User: The target is a bacterial putative pterin-4-alpha-carbinolamine dehydratase: MELNQKKCVPCEGGVPKLTAEEIAVLAPKVAAWRVVDHRRLQRRFEFENFVAALAFVNRMADLAEREGHHPDFSVQYSLVDVTIWTHAIGGLSENDFILAAKIDQL
The starting binder is a nanobody, numbered sequentially along its chain: QVQLQESGGGLVQAGGSLRLSCAASGSISSNYRLTWYRQAPGKQREWVATMLSYGTKLYASSVEGRFTLSRDNAKNTVYLQMNSLKPEDTAVYYCNLRTPYDDYWGQGTQVTVSS

The predicted pose of the binder on its target:
Amino acid sequence: MELNQKKCVPCEGGVPKLTAEEIAVLAPKVAAWRVVDHRRLQRRFEFENFVAALAFVNRMADLAEREGHHPDFSVQYSLVDVTIWTHAIGGLSENDFILAAKIDQL
Amino acid sequence: QVQLQESGGGLVQAGGSLRLSCAASGSISSNYRLTWYRQAPGKQREWVATMLSYGTKLYASSVEGRFTLSRDNAKNTVYLQMNSLKPEDTAVYYCNLRTPYDDYWGQGTQVTVSS
């Protein structure tokens, strides 16, 4: 099953964070995202204008609510910087990669 | 407490197959992660495959397509089916169960692949 077809599951601090080797296998599946310190996924999205950037943010917000897993993001005019990590474990979980793959389809 | 016991190792000809088992005593929740490592003489322990807490399977590139993980929750057992074995797969194979708080390791099972 492809990452973008999976469902995020509750991660209440009851799972260990992914190891560098596990991240290395998952990272190519979300190749547009940069892995930072084995703890975060980051990607910048560029849009034609401010309205398009906000529309993306709203679609991302709807997705995050359905998945129960939420990114951090900032908007600078037509640019949206997105960061995904699992706060409860201080690092990356499978949910972070699932959400990244789904955001890639927005 | 969790205790792990590996089995299924042995001597096999190149191209052959073996199925390793990692049986856990006690209850294993979906929050635990089950991992296989291997260590050949004189080499560092290397990651082989992980079954993540909710069933996703990850494989090292050196074994992908040849090794397959499976789980029998009723028996608290994770299996590593090893096909198309090569001499470089020769190692002691260790099962690891990791929680946020603890690591549990088996004693290891020897796999020897002759050419």
Where do they meet?

Reply: The site combines target helix residues, including E21, E22, V25, L26 and E94, with loop residues between K6 and T19. The binder's CDR1 and CDR3 lie against G14, V15 and P16, its CDR2 stretches from V9 past E94 to E22, and framework W47 rests on E21, E22 and V25. Every structure here, and every gain, loss or tie, is a computational estimate rather than a measurement.

User: Rate S to T at position 53 with Y to A at position 54 as positive, negative or null for affinity.

Reply: Positive, by prediction, so this mutant becomes the incumbent. In CDR2, S53 only grazes target V15, whereas T53 rests on V9. A54 gives up the tyrosine's contact with V9 and hydrogen bond to the P10 backbone, and settles against E94. Binder positions 53, 54 and 56 now all hydrogen-bond to target E94 through backbone, though T56 loses its bond to K6. Closer seating on E94 probably helps, but neither change can be credited alone.

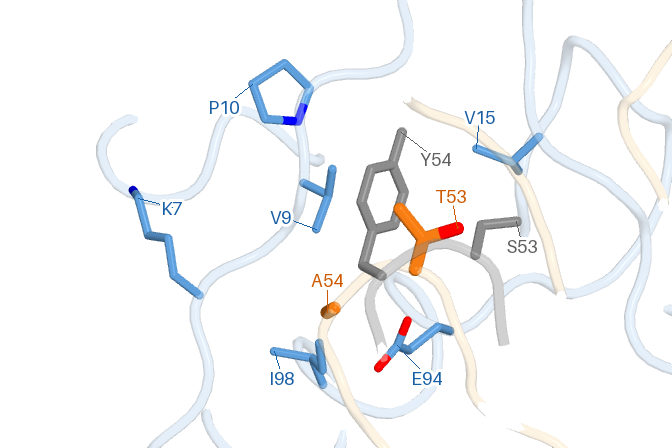
S to T at position 53 and Y to A at position 54 near target V9, P10 and E94, with old side chains gray, new ones orange and target residues blue. These views use one predicted model apiece and draw its polar contacts as dashes; a bond that most other predictions lack is treated as absent in the text.

User: Is N to I at position 31 with T to S at position 50 an upgrade?

Reply: Yes, a predicted upgrade, and both changes carry forward. CDR1 position 31 touches target V15 before and after, and S50 keeps the threonine's hydrogen bond to target E22. The unchanged contacts do not explain the gain, though isoleucine is a natural partner for nonpolar valine.

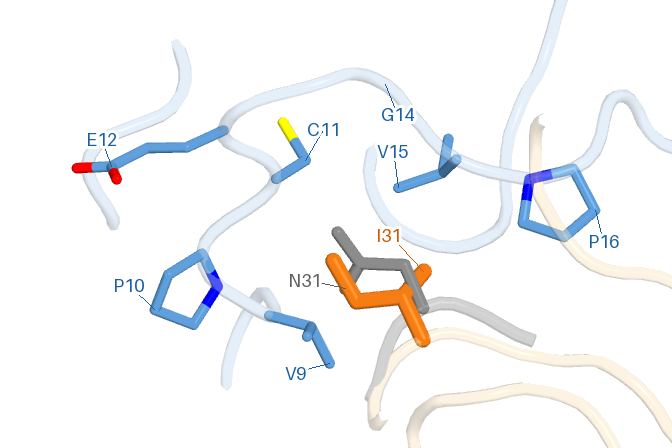
N to I at position 31, beside target G14, V15 and P16.

User: Should R to N at position 33 be considered a downgrade from the incumbent?

Reply: No, it is expected to be an upgrade, and it becomes the new incumbent. In CDR1, R33 touches target P16, hydrogen-bonds to the K17 backbone and forms a salt bridge with E22. N33 keeps only P16, but binder R98 takes over the salt bridge and I31 also reaches P16. The shorter side chain seems to make room for a better arrangement of its neighbors.

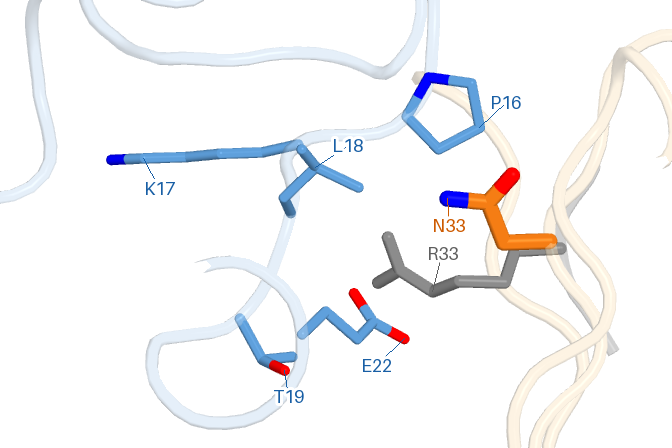
R to N at position 33, with target P16, K17 and E22.

User: Would the binder bind better or worse after Y to F at position 59 and Y to S at position 101?

Reply: Neither, predicted binding is similar, and the incumbent stays. Position 59 only brushes target V25 either way. In CDR3, Y101 hydrogen-bonds to the target G13 backbone, while S101 has no lasting contact, so that bond looks dispensable.

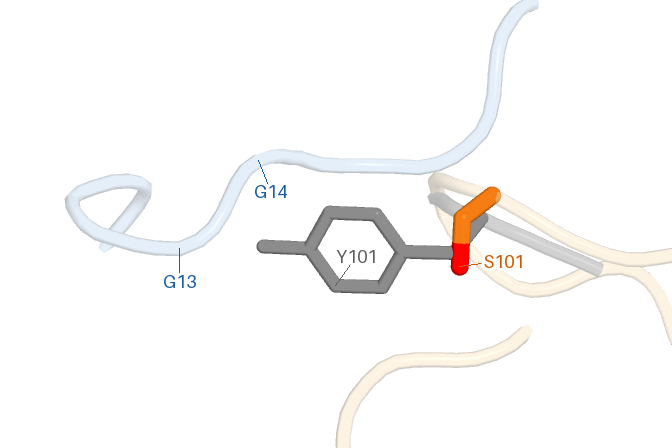
Y to S at position 101, near target G13 and G14.

User: Is binding lost with T to N at position 53 and Y to F at position 59?

Reply: Yes, modelled binding declines, so the pair is dropped. N53 keeps the backbone bond to target E94 but loses the threonine's contact with V9, while position 59 stays peripheral. A polar amide is probably a poor substitute for threonine's methyl group beside a valine.

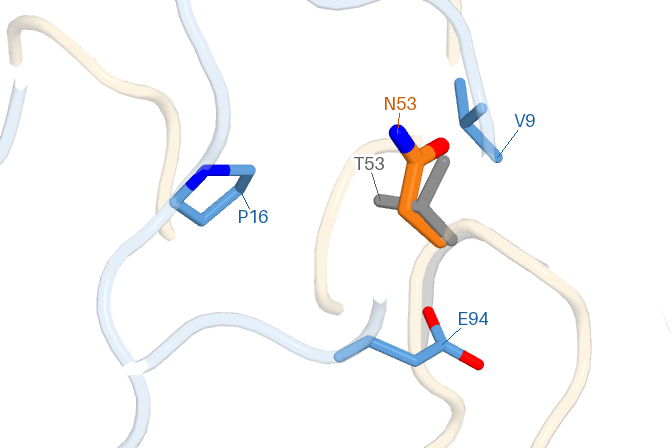
T to N at position 53, with target V9, P16 and E94.

User: Rate Y to R at position 101 as positive, negative or null.

Reply: Null, most likely, in the prediction, and Y101 stays. Arginine gives up the bond to the target G13 backbone and finds no steady partner. This isolated change supports the idea that the bond adds little.

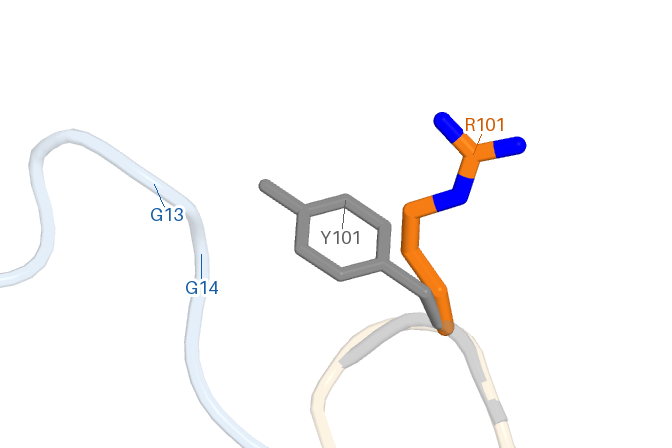
Y to R at position 101, near target G13 and G14.

User: Is I to V at position 31 with L to F at position 52 an upgrade?

Reply: No, a computed downgrade. V31 keeps target V15 but trades P16 for V9. In CDR2, F52 retains the leucine's contacts with target L18 and E94 and also meets E22. The ring may crowd that space, though this mutant cannot separate the two changes.

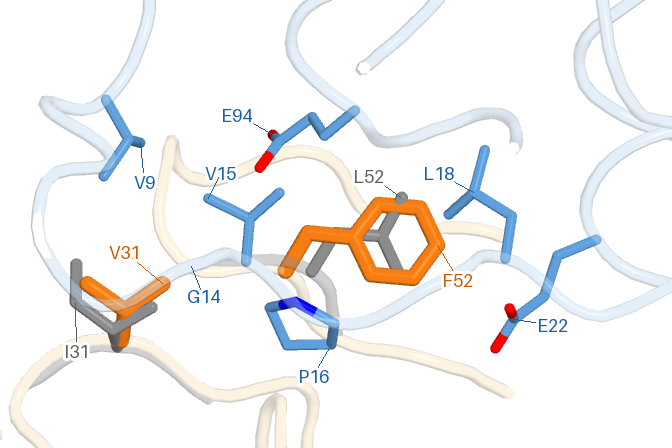
I to V at position 31 and L to F at position 52, with target V9, V15, P16, L18, E22 and E94.

User: Is Y to F at position 59, alone, a downgrade from the incumbent?

Reply: No, the prediction is essentially a lateral move, and it is not kept. Both rings merely skim target V25, so the hydroxyl seems unimportant. That points to N53 as the cause of the earlier decline when the two came together.

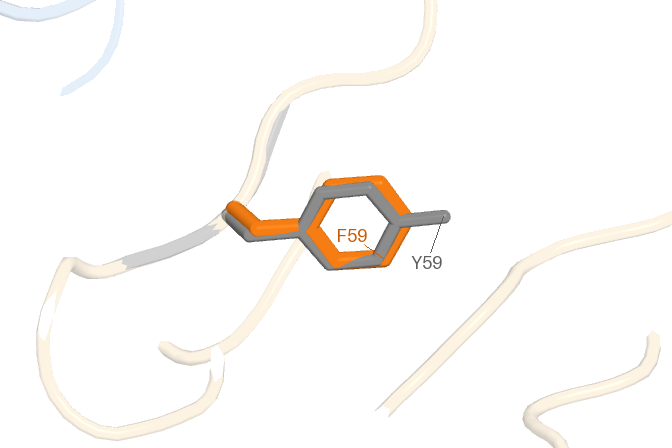
Y to F at position 59, with no target residue close enough to draw.

User: Would binding be better or worse after T to I at position 53?

Reply: Neither, it is expected to be similar, so T53 remains. I53 keeps the contact with target V9 and the backbone bond to E94, and adds P16. Threonine and isoleucine both branch at the beta carbon and offer nonpolar surface to V9, which seems to matter more than a hydroxyl.

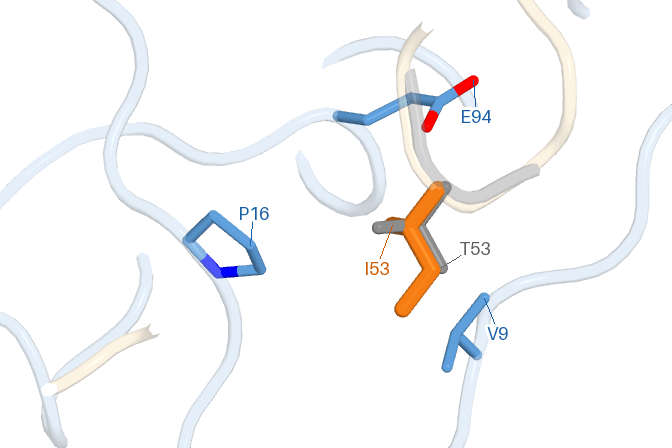
T to I at position 53, with target V9, P16 and E94.

User: Is binding lost with L to F at position 52 and A to P at position 54?

Reply: Yes, predicted binding falls sharply. F52 keeps target L18 but trades E94 for E22. P54 touches V9 instead of E94, and proline has no backbone NH to donate a hydrogen bond. Binder T53 also loses V9, and I31 leaves V15 and P16. The pair appears to unseat CDR2 and disturb CDR1 with it.

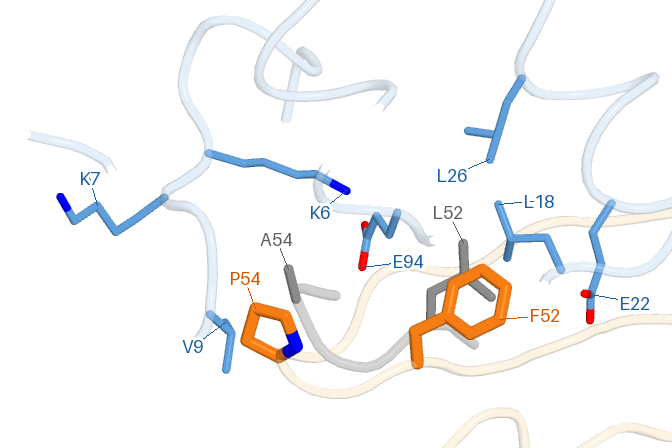
L to F at position 52 and A to P at position 54, with target V9, L18, E22 and E94.

User: Rate S to D at position 50 with Y to S at position 101.

Reply: Strongly negative, by prediction. D50 replaces the serine's hydrogen bond to target E22 with a negative charge beside that glutamate, and binder W47 loses touch with E22. S101 drops the G13 bond, but that was tolerated before, so charge repulsion is the likely cause.

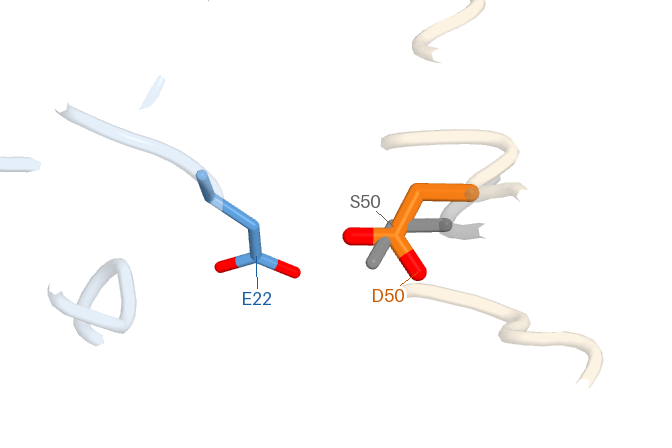
S to D at position 50, beside target E22.

User: Is S to K at position 50 an upgrade?

Reply: No, a large predicted downgrade. K50 swaps the serine's hydrogen bond for a salt bridge with target E22, and binder W47 gains a bond to E21. However, binder I31 loses V15 and P16, and N33 loses P16. Lysine is probably too long here, displacing CDR1 despite the complementary charge.

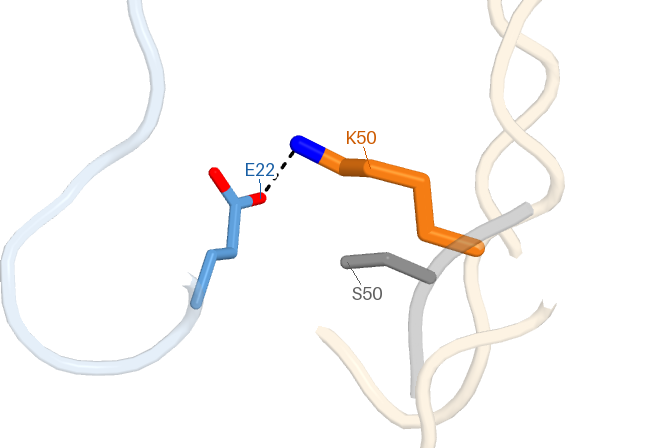
S to K at position 50, beside target E22.

User: Should S to A at position 50 with T to N at position 53 count as a downgrade?

Reply: Yes, a steep one in the model. A50 has no hydroxyl to bond with target E22 and hardly reaches it, while N53 again loses V9. Binder L52 picks up E22, but W47 loses it and I31 loses V15. The fall exceeds that of the earlier N53 mutant, suggesting that the serine hydroxyl matters as well as small size.

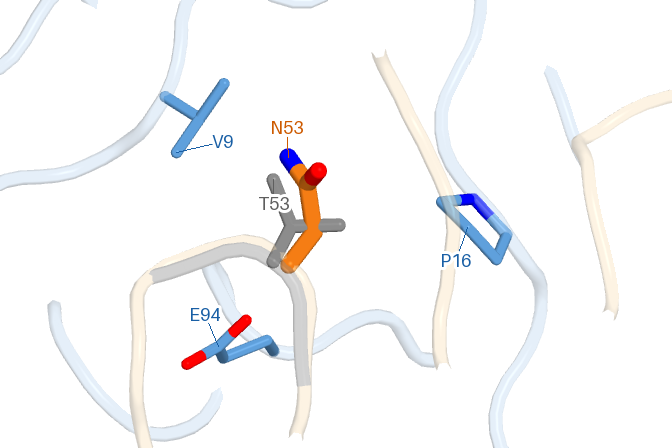
T to N at position 53, with target V9, P16 and E94.

User: Would the binder bind better or worse after S to I at position 50?

Reply: Much worse, the prediction says. I50 loses the hydrogen bond and nearly all contact with target E22. Binder W47 gains a bond to E21 but leaves E22, and I31 leaves V15 and P16. A bulkier, nonpolar side chain apparently suits neither the space nor the carboxylate.

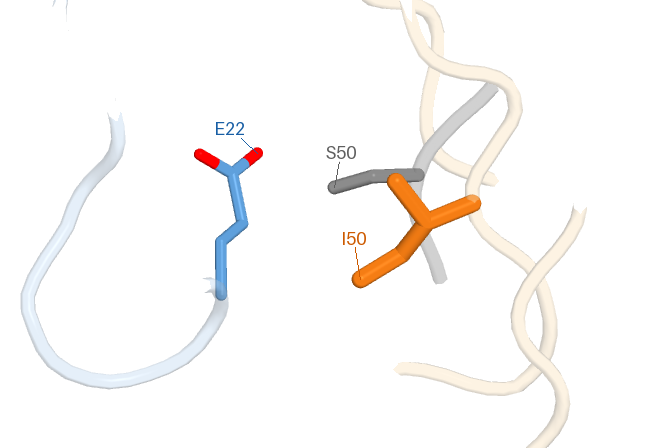
S to I at position 50, beside target E22.

User: Is binding lost with T to Y at position 56 and Y to H at position 59?

Reply: Yes, computed binding weakens. In CDR2, T56 touches target K6 and E94, and bonds to E94 through both backbone and side chain. Y56 keeps K6 and the backbone bond and reaches L3 and L26, but loses the side-chain hold on E94. H59 remains at the fringe of V25, so the lost hold is the likelier cause.

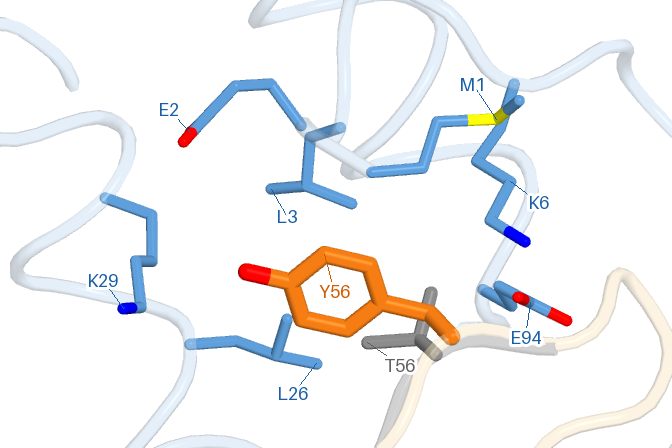
T to Y at position 56, with target L3, K6, L26 and E94.

User: Rate N to I at position 33 with A to K at position 54.

Reply: Negative, going by the prediction. I33 touches target P16 just as asparagine does. K54 keeps the alanine's E94 contacts and adds V9 and a bond to the K7 backbone, but binder T53 loses V9 and T56 loses its backbone bond to E94. Lysine may gain at its neighbors' expense, though I33 could share the blame.

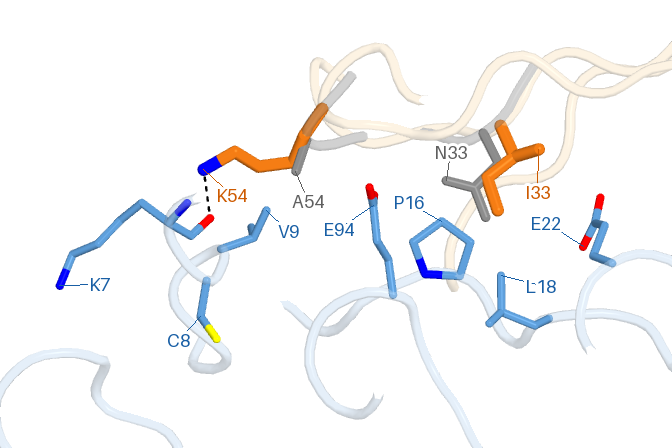
N to I at position 33 and A to K at position 54, with target K7, V9, P16 and E94.

User: Is I to V at position 31 with Y to F at position 101 an upgrade?

Reply: No, more of a sidegrade in predicted binding, so the incumbent stands. V31 holds target V15 and P16 and adds V9, while F101 leans on G13 without the hydrogen bond. Valine seems acceptable, which casts suspicion on F52 in their earlier pairing.

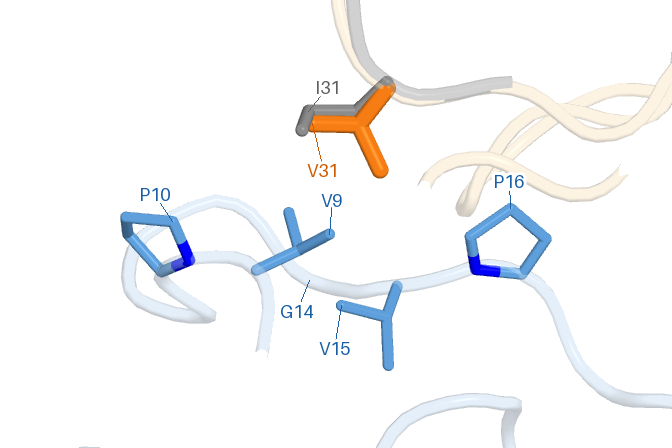
I to V at position 31, with target V9, V15 and P16.

User: Is L to R at position 52 a downgrade from the incumbent?

Reply: Yes, a large predicted downgrade. R52 keeps target L18 and E94, bonds to the P16 backbone and forms a salt bridge with E22. But binder R98 loses its own bridge to E22, I31 loses P16, and T53 shifts from V9 to V15. Arginine seems to compete with R98 and, like phenylalanine, to overfill a space that fits leucine.

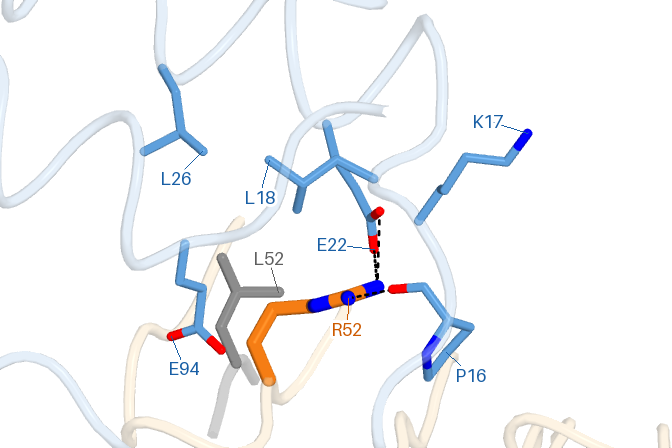
L to R at position 52, with target P16, L18, E22 and E94.

User: Which design is best overall?

Reply: The incumbent carrying I31, N33, S50, T53 and A54, which has a confidently modelled interface and is predicted to bind far better than the start: QVQLQESGGGLVQAGGSLRLSCAASGSISSIYNLTWYRQAPGKQREWVASMLTAGTKLYASSVEGRFTLSRDNAKNTVYLQMNSLKPEDTAVYYCNLRTPYDDYWGQGTQVTVSS

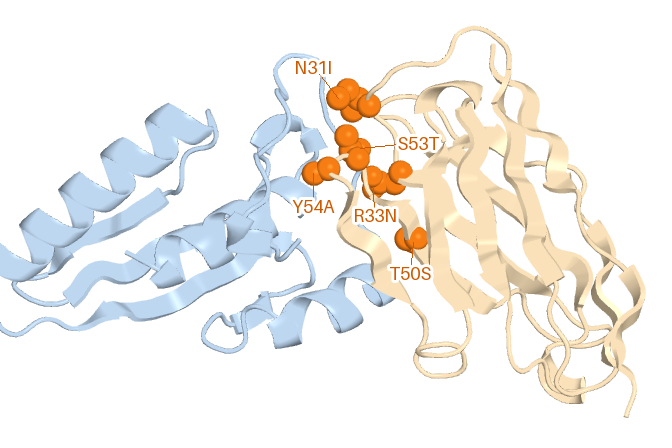
The final complex, with the target pale blue, the binder pale orange and side chains that differ from the start as orange spheres.

User: What does this target want from a binder?

Reply: The predictions favor a close fit around target E22 and E94. For E22, they favor a small hydroxyl residue at binder position 50 and a salt bridge from R98, with asparagine rather than arginine at 33. For E94, they favor backbone hydrogen bonds from positions 53, 54 and 56, with alanine at 54 and threonine at 56.

The nonpolar contacts suit isoleucine or valine at 31 against target V15 and P16, threonine or isoleucine at 53 against V9, and leucine at 52 against L18. Binder W47, L58 and P100 also line the interface but are never varied, while 59 and 101 look tolerant.

The predictions disfavor charged or nonpolar residues at 50, larger ones at 52 and asparagine at 53. Proline or lysine at 54 and tyrosine at 56 are suspect too, though seen only alongside other changes. Above all, they warn against adding a salt bridge that dislodges neighboring contacts.